User: How can a nanobody hold a surface that mixes exposed aromatic rings with acidic side chains, which are costly to strip of water? The target is YfcL from Catenovulum, possibly just one domain.

Target sequence: MQQAQEFLDEIENKLDALVANADEDTLFTSGYLRGHIMLAAGYLENDNKMTIDNIISATNDSLEKAIAAGELSDEDQVLVKSLWASLL

Starting nanobody: QVQLQESGGGLVQAGGSLRLSCAVSGSGYIFYRMDWYRQAPGKQRELVASLYRRGSTNYADSVKGRFTITRDNAKNTVYLQMNSLKPEDTAVYYCHAEVVPVAGGGARGEYWGQGTQVTVSS

Advisor: It needs to cover the rings while leaving the acids solvated or paired. Here, the target's helical L27, F28 and Y32 lie near acidic D25 and D76 and a loop spanning G70 to S73. Every structure and binding effect discussed is computed, not measured. Numbering is sequential along each chain rather than following an antibody scheme, and all mutations are in the binder.

User: What does Y52L do? This CDR2 tyrosine hydrogen-bonds to the target's G70 backbone and rests against L72 and S73.

Advisor: Predicted affinity is far lower. Leucine still meets L72 and S73 but cannot make the hydrogen bond, and neighboring binder residues lose contacts too. The tyrosine probably steadies the binder against this loop.

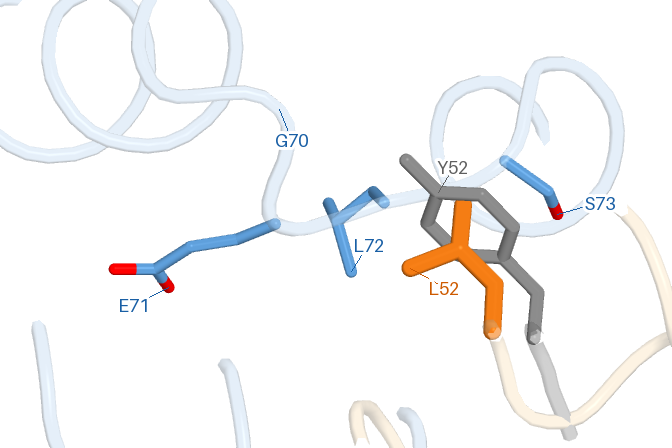
Y52L beside target G70, E71, L72 and S73, with the old side chain gray, the new one orange and target residues blue. Each close-up shows one of several predicted models, with close polar atoms joined by dashes; the description keeps to bonds found in a majority of the models.

User: And Y32N? The binder's Y32, in CDR1, lies against target F28, Y32 and L72.

Advisor: It comes out far behind in the prediction, with no reliable placement. Small, polar asparagine probably leaves that hydrophobic patch poorly covered.

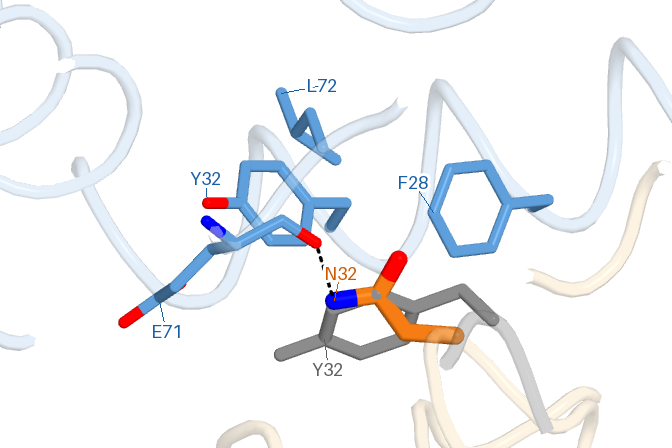
Binder Y32N with target F28, Y32, E71 and L72.

User: What about Y32W, facing the same patch?

Advisor: Another large predicted loss, again without a dependable pose. Aromatic character alone seems insufficient, and tryptophan may be too bulky.

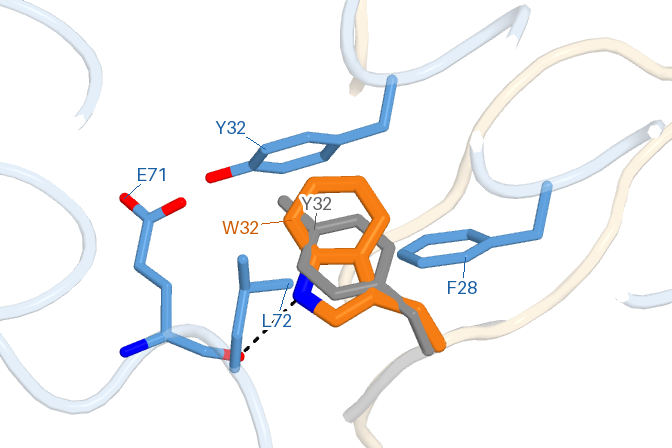
Binder Y32W with target F28, Y32, E71 and L72.

User: R108 in CDR3 touches target Y32 and H36 and forms a salt bridge with E71. How does R108S fare?

Advisor: Predicted affinity is about unchanged, so the starting design remains the incumbent, the best so far. Serine makes no lasting contact, suggesting that arginine's interactions barely repay the cost of desolvating and immobilizing it.

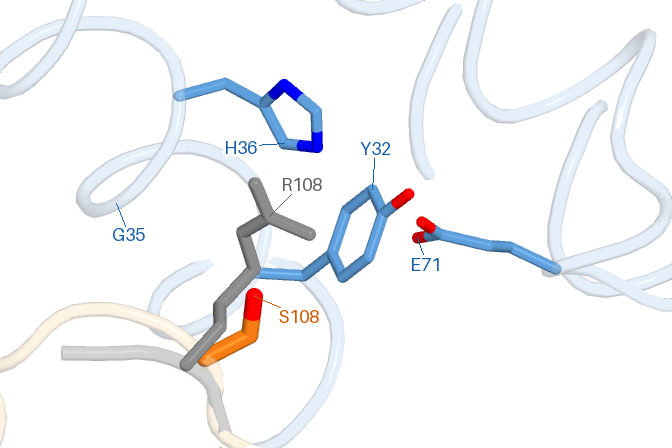
R108S with target Y32, G35, H36 and E71.

User: What of I30V/Y32H? Binder I30 touches target L27 and F28, next to the patch under binder Y32.

Advisor: The modelled interface deteriorates sharply, and the pose becomes uncertain. Both replacements offer less nonpolar surface, a plausible cause, though their effects cannot be separated.

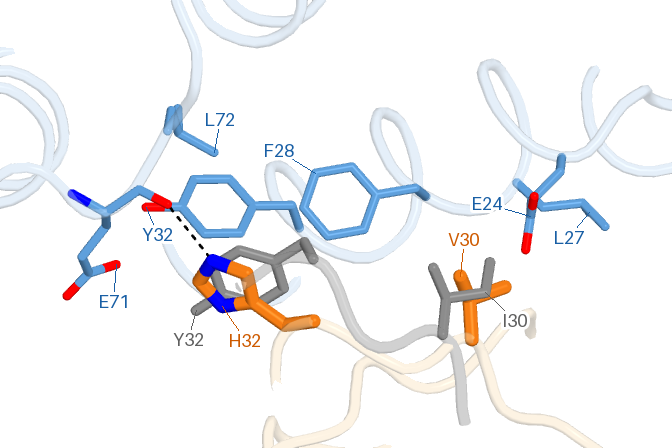
I30V/Y32H with target E24, L27, F28, Y32, E71 and L72.

User: Y52K/R54K changes the tyrosine at the target's loop and an arginine paired with target D25 and E75. What happens?

Advisor: Predicted affinity decreases steeply, and no clear binding arrangement emerges. Losing Y52 could account for that, given the first round, but R54K is not tested alone.

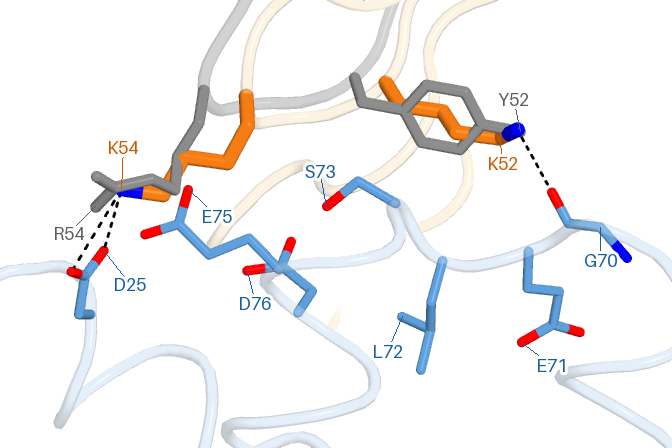
Y52K/R54K with target D25, G70, E71, L72, S73, E75 and D76.

User: And Y32R/R54Q, replacing the ring on the hydrophobic patch and that same acid-paired arginine?

Advisor: This pair falls far behind in the prediction and has no trustworthy pose. Putting a charge on the patch and removing one near the acids could each contribute.

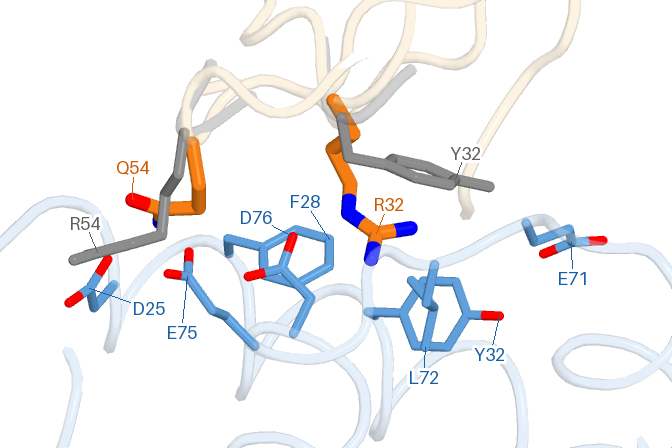
Y32R/R54Q laid onto the earlier design's pose, with target D25, F28, Y32, E71, L72, E75 and D76.

User: How about Y52I/R108P? Both original residues contact the target's loop, at G70 and E71 among other places.

Advisor: The result is a predicted loss. Isoleucine keeps touching L72 and S73 without the G70 hydrogen bond, while proline has no stable contact. Since serine is tolerated at 108, position 52 is the likelier cause, although proline may also distort CDR3.

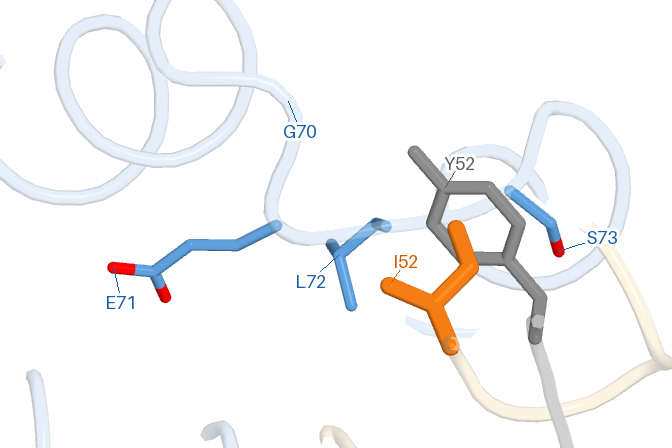
Y52I with target G70, E71, L72 and S73.

User: Binder E98, in CDR3, sits close to target E71. What does E98K do?

Advisor: Predicted affinity increases, and this becomes the incumbent. Lysine lies against E71 and forms a salt bridge with it, apparently turning repulsion into attraction.

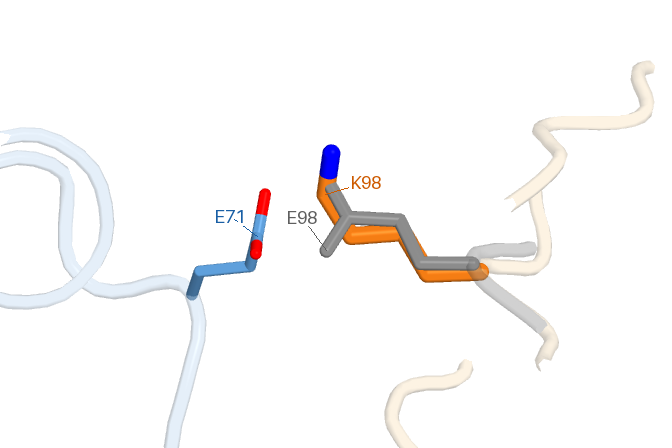
E98K with target E71.

User: From there, what about R54K/K98L? R54 now pairs with target D25, and K98 with E71.

Advisor: The modelled interface improves, and both mutations carry forward. K54 keeps the D25 bridge, and L98 touches E71 without one. Binder Y32 gains a hydrogen bond to E71, while binder R53 loses its bridge to E24. Neither mutation can claim sole credit, but removing the acid at 98 may matter more than supplying a positive charge.

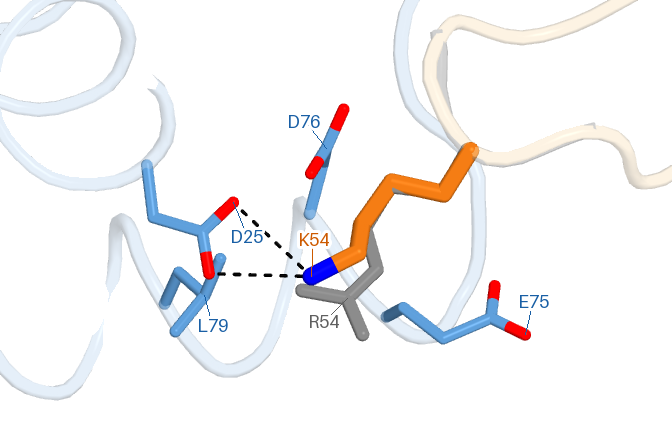
R54K with target D25, E75, D76 and L79.

User: What does Y32N/G106L do on this background? Binder Y32 covers its patch and bonds to E71, while G106 has no regular partner.

Advisor: Predicted affinity is lower. Asparagine retains F28 and bonds to the E71 backbone but gives up target Y32 and L72, and L106 only grazes R34 and G35. The missing ring is the likely cause.

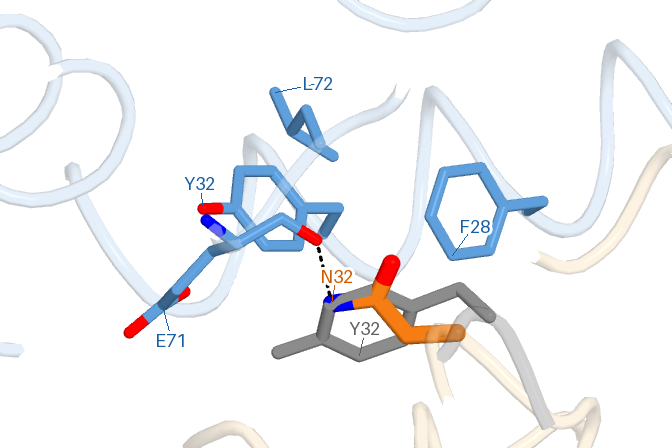
Binder Y32N with target F28, Y32, E71 and L72.

User: And V102L, where the valine just brushes target L27?

Advisor: It is roughly level in the prediction, and the incumbent stays. Binder R53 regains its E24 bridge, but leucine still only skims L27, so the added carbon probably buries little.

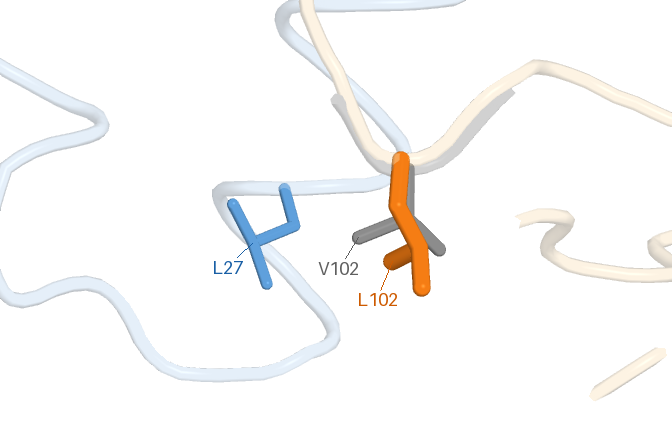
V102L with target L27.

User: G105 lightly touches target R34, and R108 meets target Y32 and pairs with E71. What comes of G105S/R108L?

Advisor: A predicted gain, making this the incumbent. L108 trades the salt bridge for a seat against target Y32 and G35, and S105 remains peripheral. The backbone of binder G104 gains a hydrogen bond to R34, while binder Y32 loses its bond to E71. Leucine may suit the helix face, where glycine leaves room, or serine may reshape CDR3; neither effect is isolated.

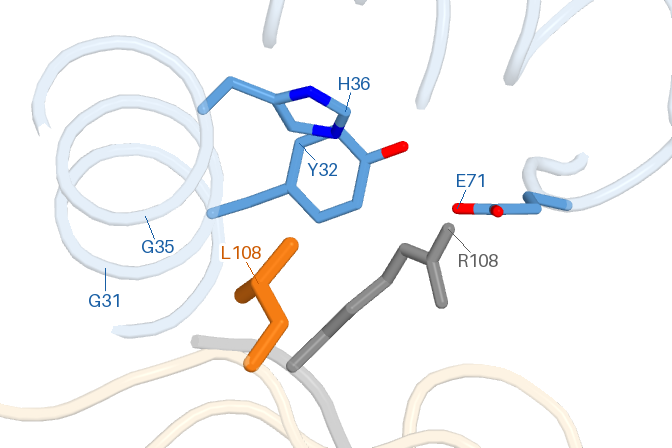
R108L with target G31, Y32, G35, H36 and E71.

User: What about R53K/G104S? R53 lies against target F28 and bridges D25 and D76, and G104 makes that backbone bond.

Advisor: Predicted affinity drops greatly, leaving the placement unresolved. Lysine may fail to span the acids as arginine's broad guanidinium does, or CDR3 may need glycine's flexibility.

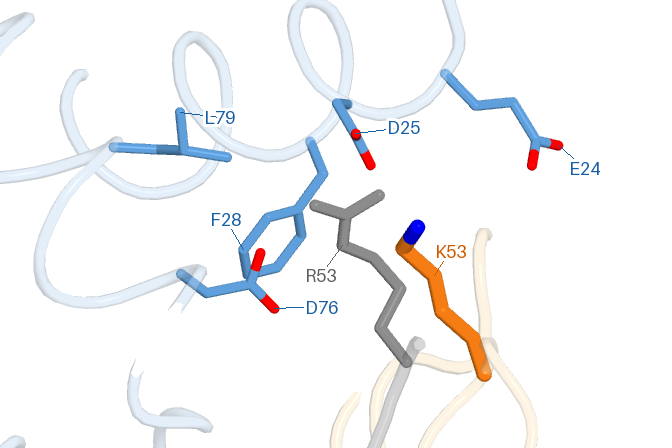
R53K with target E24, D25, F28, D76 and L79.

User: And Y32H/L98K? Binder Y32 touches target F28, Y32, E71 and L72, and L98 touches E71.

Advisor: The pair comes out well behind in the prediction. K98 restores its salt bridge and histidine bonds to the E71 backbone, but the L72 contact and the bond from binder G104 to R34 disappear. Lysine is favorable at 98 in an earlier round, so histidine is the stronger suspect.

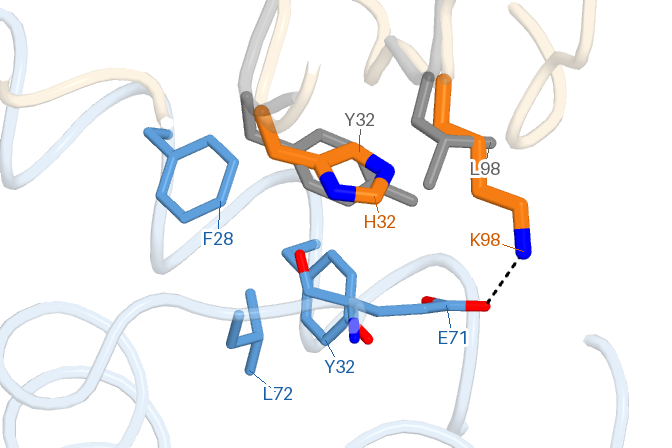
Y32H/L98K with target F28, Y32, E71 and L72.

User: What happens with Y52L/V102W? Y52 still holds target G70, L72 and S73, and V102 brushes L27.

Advisor: The modelled interface deteriorates greatly. L52 keeps only S73, and tryptophan hardly reaches L27. Binder R33 gains a bond to the A69 backbone, but the same neighboring contacts vanish as in the first round, pointing to the loss of Y52.

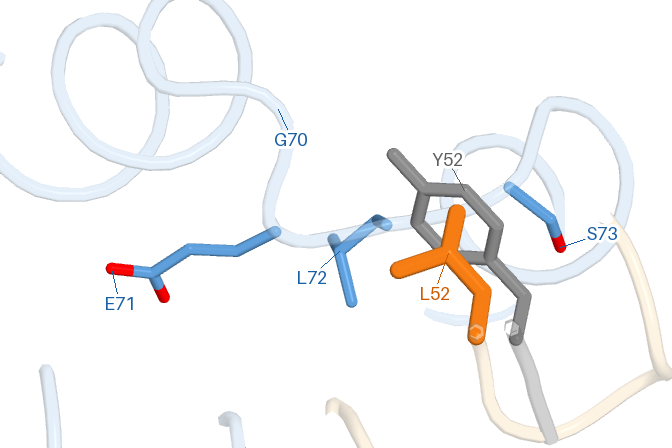
Y52L with target G70, E71, L72 and S73.

User: Which design is best overall?

Advisor: The one carrying R54K/E98L/G105S/R108L. It comes out far ahead of the start in the prediction, with a confidently modelled interface.

Final sequence: QVQLQESGGGLVQAGGSLRLSCAVSGSGYIFYRMDWYRQAPGKQRELVASLYRKGSTNYADSVKGRFTITRDNAKNTVYLQMNSLKPEDTAVYYCHALVVPVAGSGALGEYWGQGTQVTVSS

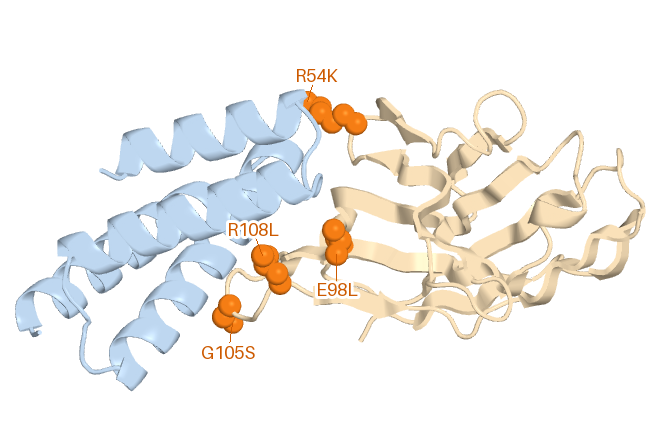
The final complex, with the target pale blue, the binder pale orange and side chains that differ from the start as orange spheres.

User: So what does this target want from a binder?

Advisor: The predictions favor tyrosine at binder 32, covering target F28, Y32 and L72, and at 52, bonding to the G70 backbone. Every variant replacing either falls behind. Binder I30 and V100 add nonpolar cover around F28, and R33 also bonds to G70, though none of these is tested alone.

Toward target D25 and D76, the favored design keeps positive charges, R53 and K54. In CDR3 it has leucine at 98 beside target E71, leucine at 108 against target Y32 and G35, and G104 bonding to R34. Because most changes come in pairs, these individual preferences are less certain.

The predictions argue against an acid at 98 and against changing R53 and G104 together. They show no benefit from extra bulk at 102, and no need for CDR3 to form a salt bridge with E71.